# Mutating an antibody Fv against a DUF3850 domain-containing protein

Target, a DUF3850 domain-containing protein from Acetobacteraceae: MRATHELKVSPVYYGSLVDRTKTAEVRLNDRCYQVGDICVLRPYNKSLGFLSEGIVREITHILYHQEFEGLAPNYVMLSFGAAP

Starting Fv, with heavy chain (HC) and light chain (LC) each numbered sequentially: VH: QVHLEESGGGLVKPGGSLRLSCVASGFTFSPPPMSWIRQAPGKGLEWLSYIDPYGSSISNADSMKGRFTISRDNARSSLYLQVHSLRVEDTAVYYCARGNYDYEDHVTYITHWGQGTLVTVSS VL: QSALTQPPSASGTPGQRVTISCSGSSSNNGVLVVHWYQQLPGTAPKLLIYSFIDRASGVPDRFSGSRSGTSASLAISGLRSEDEADYYCAAYVGSTRPLVFGTGTKVTVL

The predicted pose of the binder on its target:
């Protein structure tokens, strides 16, 4: 069963996620992410909340902190592709 | 109590060089990102260059055209701008600026400015 | 080389509300996070508002920021003579750089 995650992304990086020059996000693995899950990436400001409806991406790969010393404990790097 | 003090400005002829310095105080032990910004007389603010907390990433405005070099010395709490091949249009007040990067929100902005040092480029 | 666009001037009498707009190019790939700086005559700029609406320490609450669509605004309510200054919006443009300042707005208290 594929899950859908609504993710808060920094407005500073949002434009690069839109044009796909940025294709990954590093975050705490608090959602049990799986390859094939759908992410709605929405720009978020702590004072104003969500700034737009965002963009839709599919998780194509997950790098776990156990696989790479440079990730903090319980962090993952999520790689994104186009939504199905 | 953050304080930034620029120095090294002055009168210089076209084609000349200057080294601008900025000494910072009132920071905690974590170094901040730093920038140089200038303002020509009667004009608006122009960002010139950015250097990350440890000097590993530098971004430069196109207007610098390889004539200006930013650097920092964290042991001396100092920021530098080496300026070469100066032209009359480089006449401006040059500001040292301290930034902040909010790791929770990933937002960058300038928090503190020095009072500036005047560079006058004239024959 | 995109600039954030501001009106060149704004004015009001003491006690009035003055609003300054800041707008940018759509080629900036979505959302610009806007900050505001005040420059009193003969002085360095100082941070007024960051992240659209958050006031810097010591800034009175008569200064407020807002966002509507792709534009940001600074409002000064209860205008005072000491508010006569130049005001600049600023944002990072593109993926990591550059930092762009708005064209500046001179506020005059009549």
């Amino acid at each position: 069963m594929r899950a859908t995650h609504e993710l808060k992304v920094s407005p500073v990086y949002y434009g690069s996620l839109v044009d796909r020059t940025k294709t990954a996000e590093v975050r705490l693995n608090d959602r049990c992410y799986q390859v094939g899950d759908i992410c709605v990436l929405r720009p978020y400001n702590k004072s104003l909340g969500f700034l737009s409806e965002g963009i839709v991406r599919e998780i194509t790969h997950i790098l776990y902190h156990q696989e790479f010393e440079g990730l903090a404990p319980n962090y993952v790097m999520l790689s994104f592709g186009a939504a199905p | 109590q953050v304080h930034l003090e620029e120095s090294g400005g002055g009168l210089v002829k076209p084609g000349g060089s200057l080294r601008l310095s900025c000494v910072a105080s009132g920071f905690t032990f974590s170094p901040p990102p730093m920038s140089w910004i200038r303002q020509a007389p009667g004009k608006g603010l122009e960002w010139l260059s950015y250097i990350d907390p440890y000097g590993s990433s530098i971004s430069n405005a196109d207007s610098m055209k390889g004539r200006f070099t930013i650097s920092r010395d964290n042991a001396r709490s100092s920021l530098y701008l080496q300026v070469h091949s100066l032209r009359v249009e480089d006449t401006a007040v040059y500001y040292c600026a301290r930034g902040n990067y909010d790791y929770e929100d990933h937002v960058t902005y300038i928090t503190h400015w020095g009072q500036g040092t005047l560079v006058t480029v004239s024959s | 080389q995109s600039a954030l666009t501001q009106p060149p001037s704004a004015s009001g009498t003491p006690g009035q509300r003055v609003t300054i707009s800041c707008s940018g190019s759509s080629s900036n790939n979505g959302v610009l996070v806007v900050h505001w700086y005040q420059q009193l005559p003969g002085t360095a700029p100082k941070l007024l508002i960051y992240s659209f609406i958050d006031r810097a320490s010591g800034v009175p609450d008569r200064f407020s920021g807002s966002r509507s669509g792709t534009s940001a605004s600074l409002a000064i309510s209860g205008l005072r003579s000491e508010d006569e200054a130049d005001y600049y919006c600023a944002a990072y443009v593109g993926s990591t750089r550059p930092l762009v300042f708005g064209t500046g707005t001179k506020v005059t208290v009549l």

Every structure and binding outcome here is predicted, and none is measured.

## Trial 1: LC V33I

LC V33, in CDR-L1, packs against target P11. The predicted verdict on V33I is reduced binding. The complex cannot be modelled reliably, so whether the extra methylene group itself is responsible remains unclear.

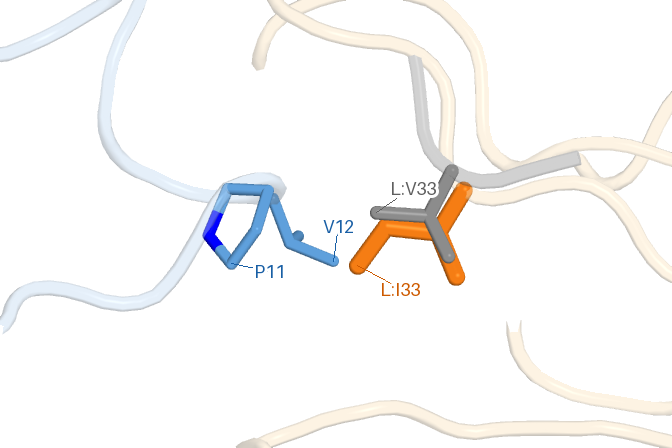
LC V33I near target P11 and V12, with the old side chain gray, the new one orange and target residues blue. Each close-up shows one of several predicted models, with close polar atoms joined by dashes; some don't hold up in repeat predictions, and the text doesn't count them.

## Trial 2: HC H106Q

HC H106, in CDR-H3, rests against target S10 and Y13. H106Q is predicted to be unfavorable for binding. No dependable pose emerges. Glutamine is polar but more flexible than a ring, which this template may accommodate poorly.

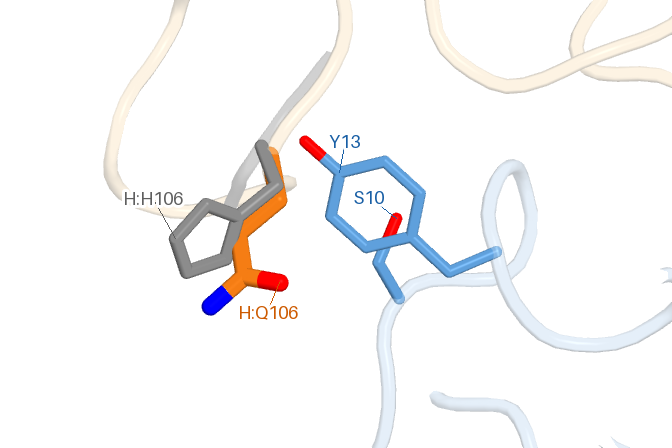
HC H106Q beside target S10 and Y13.

## Trial 3: HC D105N

HC D105, in CDR-H3, packs against target K46 and forms a salt bridge with it. With D105N, the Fv is expected to bind more loosely than the template, and its placement becomes uncertain. Asparagine preserves size but removes charge, so the ion pair probably matters.

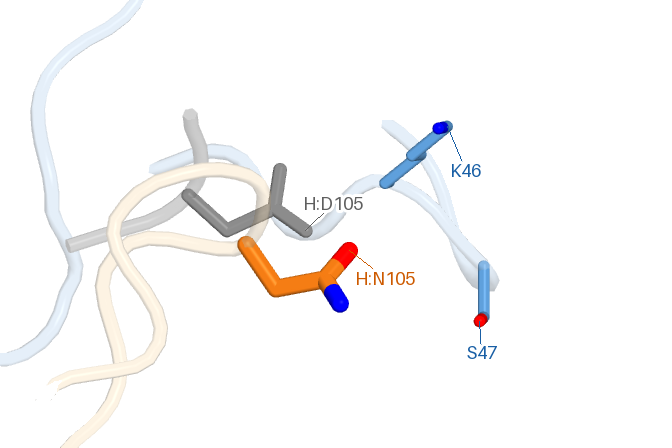
HC D105N with target K46 and S47.

## Trial 4: HC D102S

HC D102 makes another CDR-H3 salt bridge to target K46. The computed verdict on D102S is reduced binding. The model settles on no clear pose. Serine is short and neutral, and presumably cannot replace a carboxylate facing lysine.

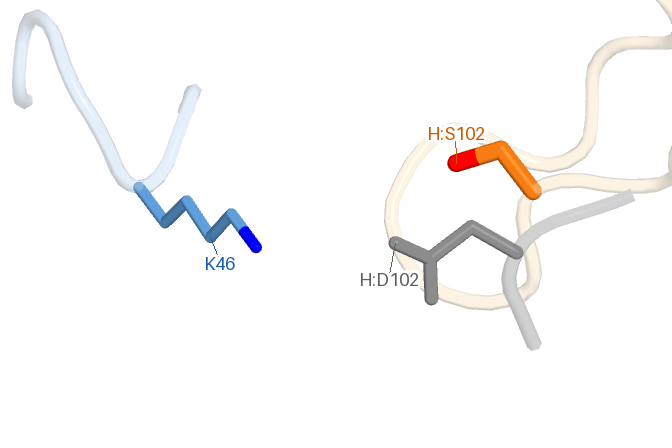
HC D102S near target K46.

## Trial 5: HC V107D and LC N28K/V93E

HC V107, in CDR-H3, grazes target V12. LC N28 (CDR-L1) and LC V93 (CDR-L3) have no stable target contact. The combination is predicted to be strongly favorable for binding and becomes the template.

LC K28 brushes target G15, LC E93 brushes V12, and HC D107 makes no lasting contact. Hydrogen bonds form from HC D105 to target N45, HC H106 to S10 and LC S51 to S47, while that from HC Y101 to Y13 disappears. The gain may come from the loops reseating, but no single mutation can be credited.

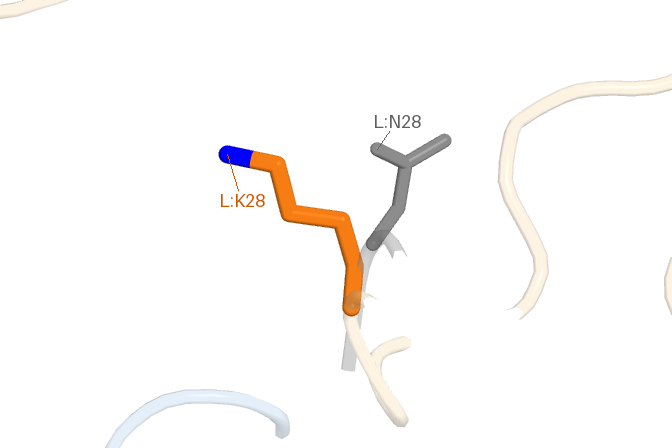
LC N28K, with no target residue close enough to draw.

## Trial 6: HC E104R and LC S51I/I53F

HC E104, in CDR-H3, lies against target K46. In CDR-L2, LC S51 hydrogen-bonds to target N45 and S47, and LC I53 packs on S47 and L48. The mutant is expected to bind far more loosely than the template, and no reliable complex results. Positive charge beside a lysine, a lost hydroxyl and a bulkier ring are all plausible causes.

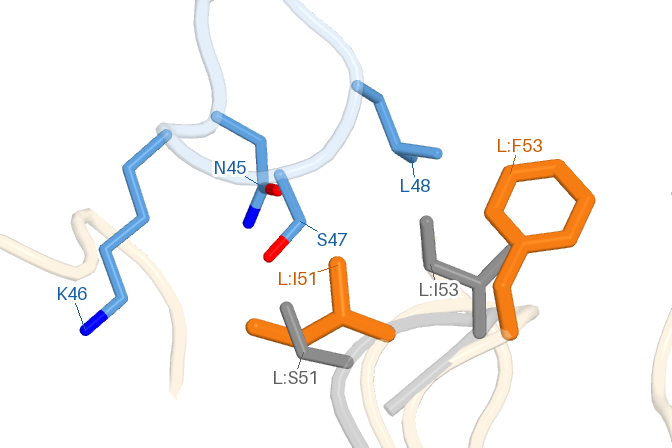
LC S51I/I53F with target N45, K46, S47 and L48.

## Trial 7: LC V31Y/S95G

LC V31, in CDR-L1, touches target P43, while LC S95, in CDR-L3, has no regular partner. The predicted verdict is improved binding, and both mutations enter the template.

LC Y31 packs against target Y14 and S52, and neighboring LC L32 gains contact with V12. LC G95 stays unengaged. The ring's greater reach is a likely benefit, though the mutations are not tested separately.

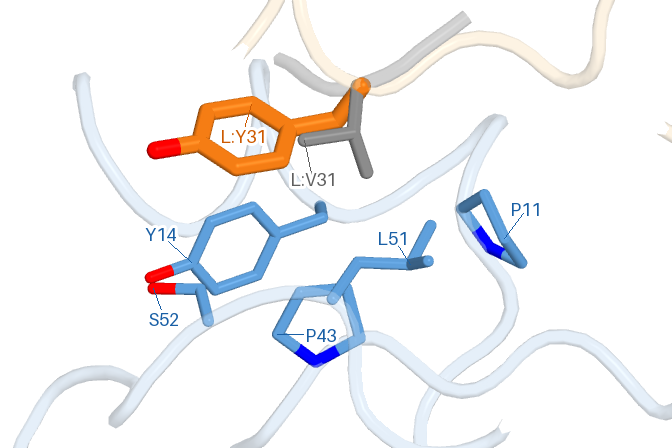
LC V31Y among target P11, Y14, P43, L51 and S52.

## Trial 8: HC D102Y and LC Y31F/D54L

HC D102 pairs with target K46, LC Y31 contacts Y14 and S52, and LC D54, in CDR-L2, hydrogen-bonds to S47. The set is computed to be strongly unfavorable for binding, leaving no trustworthy pose. Each mutation removes a charge or hydroxyl. Losing the salt bridge may contribute, as in trial 4, so Y31F cannot be judged alone.

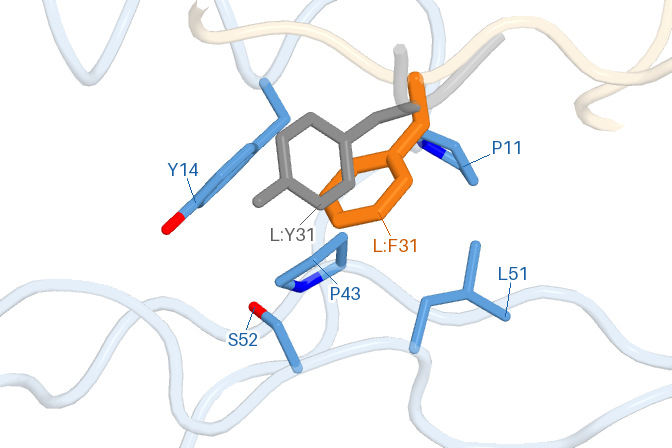
LC Y31F among target P11, Y14, P43, L51 and S52.

## Trial 9: HC T28S/I58A and LC V33I

HC T28 (CDR-H1) and HC I58 (CDR-H2) do not engage the target, while LC V33 packs on P11. The mutant is expected to bind about as well as the template, which is retained.

The new HC residues remain uninvolved, and LC I33 keeps the P11 contact. HC D105 adds a backbone hydrogen bond to target S10, and HC D107 meets V12, without net benefit. Given trial 1, tolerance of isoleucine seems to depend on the surrounding sequence.

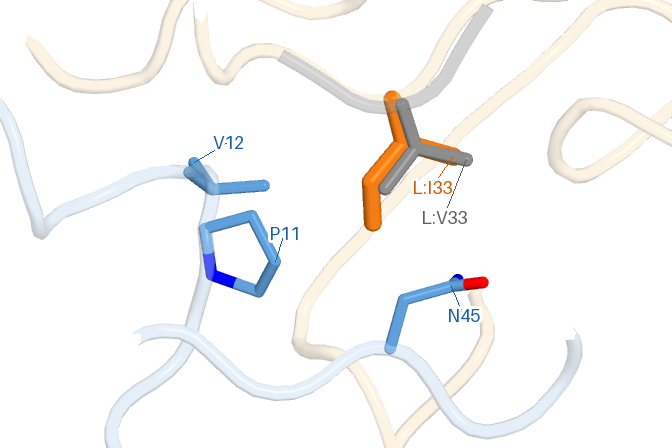
LC V33I with target P11, V12 and N45.

## Trial 10: HC D102N/E104L and LC D54Q

HC D102 bridges to target K46, HC E104 grazes it, and LC D54 hydrogen-bonds to S47. The modelled verdict is sharply reduced binding.

LC Q54 preserves the bond to target S47, and LC S51 adds a backbone bond there. However, HC N102 loses K46, and HC L104 only skims S10. Removing two acids near the lysine is the likeliest explanation.

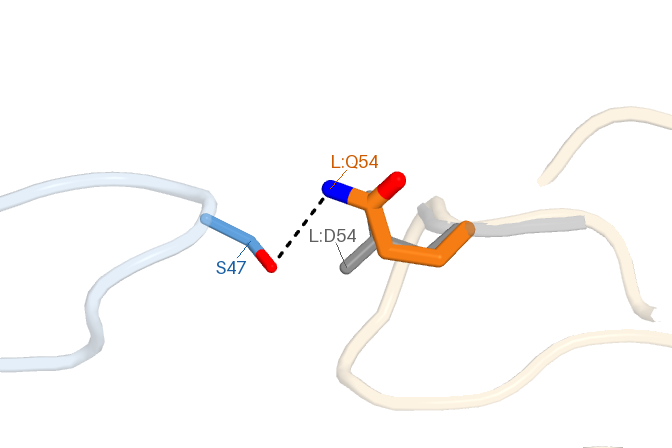
LC D54Q beside target S47.

## Trial 11: HC E104D/D105G and LC F52L

HC E104 lightly touches target K46, and HC D105 packs against it. LC F52, in CDR-L2, covers target N45, L48 and L51. These mutations are predicted to be very unfavorable for binding, and the docking becomes indeterminate. Glycine removes an acid and may loosen CDR-H3, while leucine probably covers less of the hydrophobic patch.

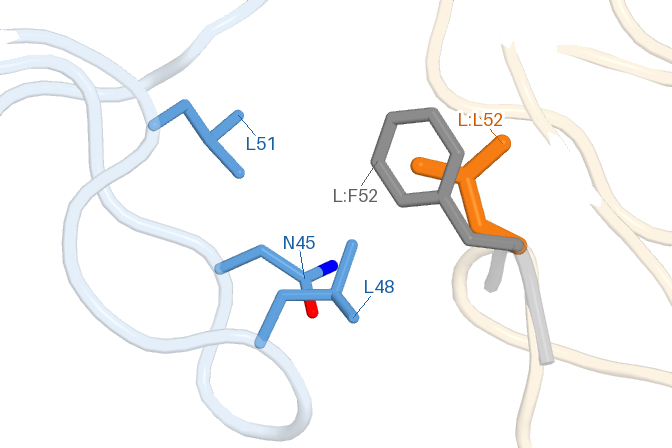
LC F52L with target N45, L48 and L51.

## Trial 12: HC P33Y

HC P33, in CDR-H1, has no persistent target contact. With P33Y, the Fv is expected to bind much like the template, which stays unchanged. Tyrosine also finds no partner, suggesting that this position lies outside the interface.

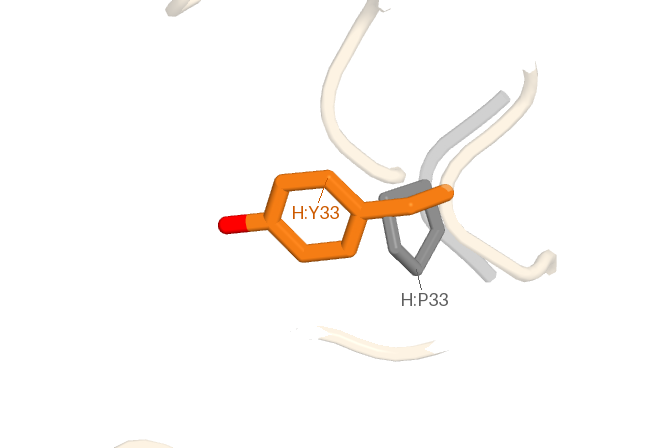
HC P33Y, with no target residue within drawing range.

## Trial 13: LC P98S

LC P98, in CDR-L3, makes no sustained contact with the target. The predicted verdict on P98S is improved binding, and it joins the template.

Serine makes none either, but LC G94 gains a backbone-to-backbone hydrogen bond with target V12. HC D105 now packs on P11, and HC D107 on V12. Releasing proline's backbone constraint may let the loops settle closer.

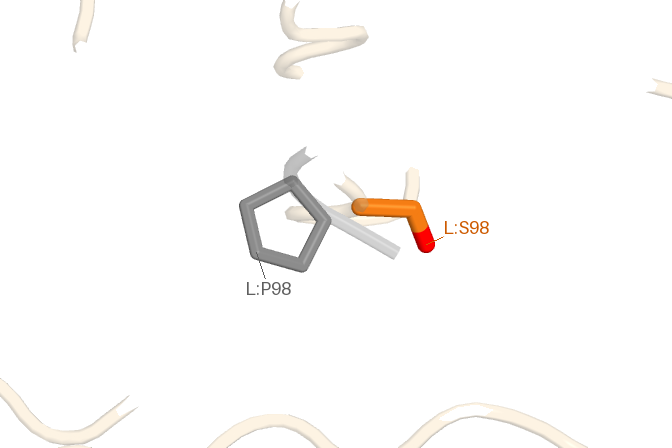
LC P98S, with the old binder laid onto the new pose and no target residue near enough to draw.

## Trial 14: HC P53Q/H106Q and LC G30L

HC H106 hydrogen-bonds to target S10 and packs on S10 and Y13. HC P53 (CDR-H2) and LC G30 (CDR-L1) lack steady partners. The set is computed to be favorable for binding and is carried forward.

HC Q106 keeps the packing without the hydrogen bond, and the other new residues stay unengaged. HC D105 trades its contact with target P11 for a backbone bond to S10. LC K28 leaves G15 and hydrogen-bonds to T21. Since H106Q alone lowers predicted binding in trial 2, context probably matters, and credit cannot be divided.

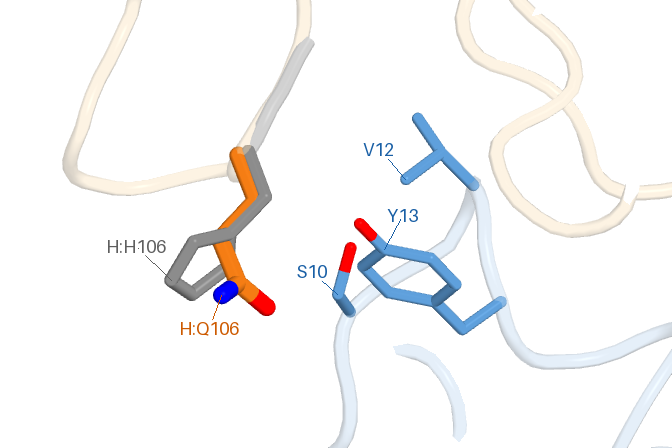
HC H106Q with target S10, V12 and Y13.

## Trial 15: HC D102E/D107Y and LC E93N

HC D102 packs and pairs with target K46, HC D107 rests on V12, and LC E93 brushes V12 and S16. The mutant is expected to bind much more loosely than the template.

None of the new residues holds a contact. HC D105 loses its hydrogen bonds to target S10 and N45, and LC K28 its bond to S16. Glutamate keeps the charge at HC 102, so length may matter too, although the accompanying mutations could be responsible.

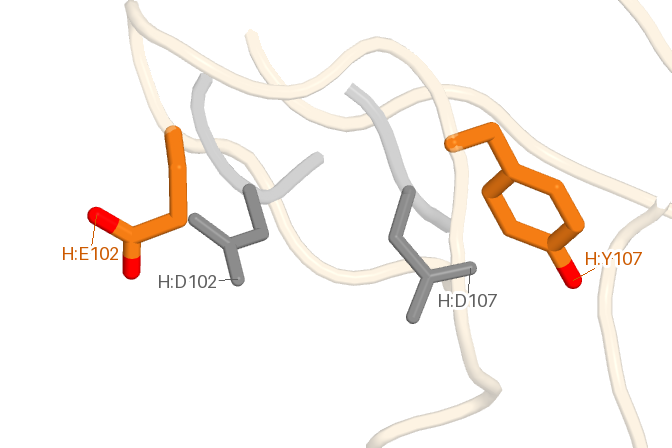
HC D102E/D107Y, with the old binder laid onto the new pose and no target residue close enough to show.

## The resulting design

The best design comes from trial 14 and carries HC P53Q/H106Q/V107D and LC N28K/G30L/V31Y/V93E/S95G/P98S. Its interface is modelled with confidence, and its predicted binding far exceeds that of the starting Fv.

Final sequence: VH: QVHLEESGGGLVKPGGSLRLSCVASGFTFSPPPMSWIRQAPGKGLEWLSYIDQYGSSISNADSMKGRFTISRDNARSSLYLQVHSLRVEDTAVYYCARGNYDYEDQDTYITHWGQGTLVTVSS VL: QSALTQPPSASGTPGQRVTISCSGSSSKNLYLVVHWYQQLPGTAPKLLIYSFIDRASGVPDRFSGSRSGTSASLAISGLRSEDEADYYCAAYEGGTRSLVFGTGTKVTVL

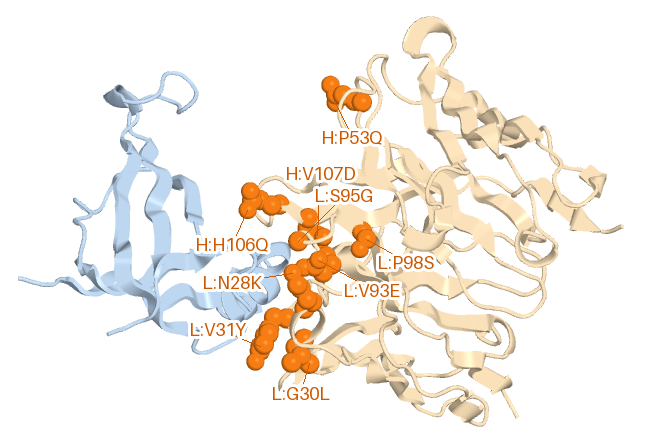
The final complex, with the target pale blue, the binder pale orange and side chains that differ from the start as orange spheres.

## What the target wants from a binder

The predictions favor an acidic CDR-H3 around target K46. HC D102 supplies the salt bridge, HC E104 packs alongside, and HC D105 hydrogen-bonds to S10, N45 and the K46 backbone. Nearby, polar HC Q106 covers target S10 and Y13.

They also favor hydrophobic cover from the light chain: LC F52 and I53 on the target surface around L48, aromatic LC Y31 on Y14, L51 and S52, and compact LC V33 on P11. Target V12 is met by LC L32, LC Y92, HC D107 and the LC G94 backbone, apparently helped by serine replacing proline at LC 98.

Polar groups complete the modelled interface. LC S51 and D54 hydrogen-bond to target S47, and framework LC R67 to the L51 backbone. Positively charged LC K28 pairs with target D19 and bonds to S16 and T21.

Above all, the predictions argue against replacing HC D102 or D105. On weaker evidence from combined mutations, they also discourage positive charge beside target K46, losing the LC S51 hydroxyl and shrinking LC F52.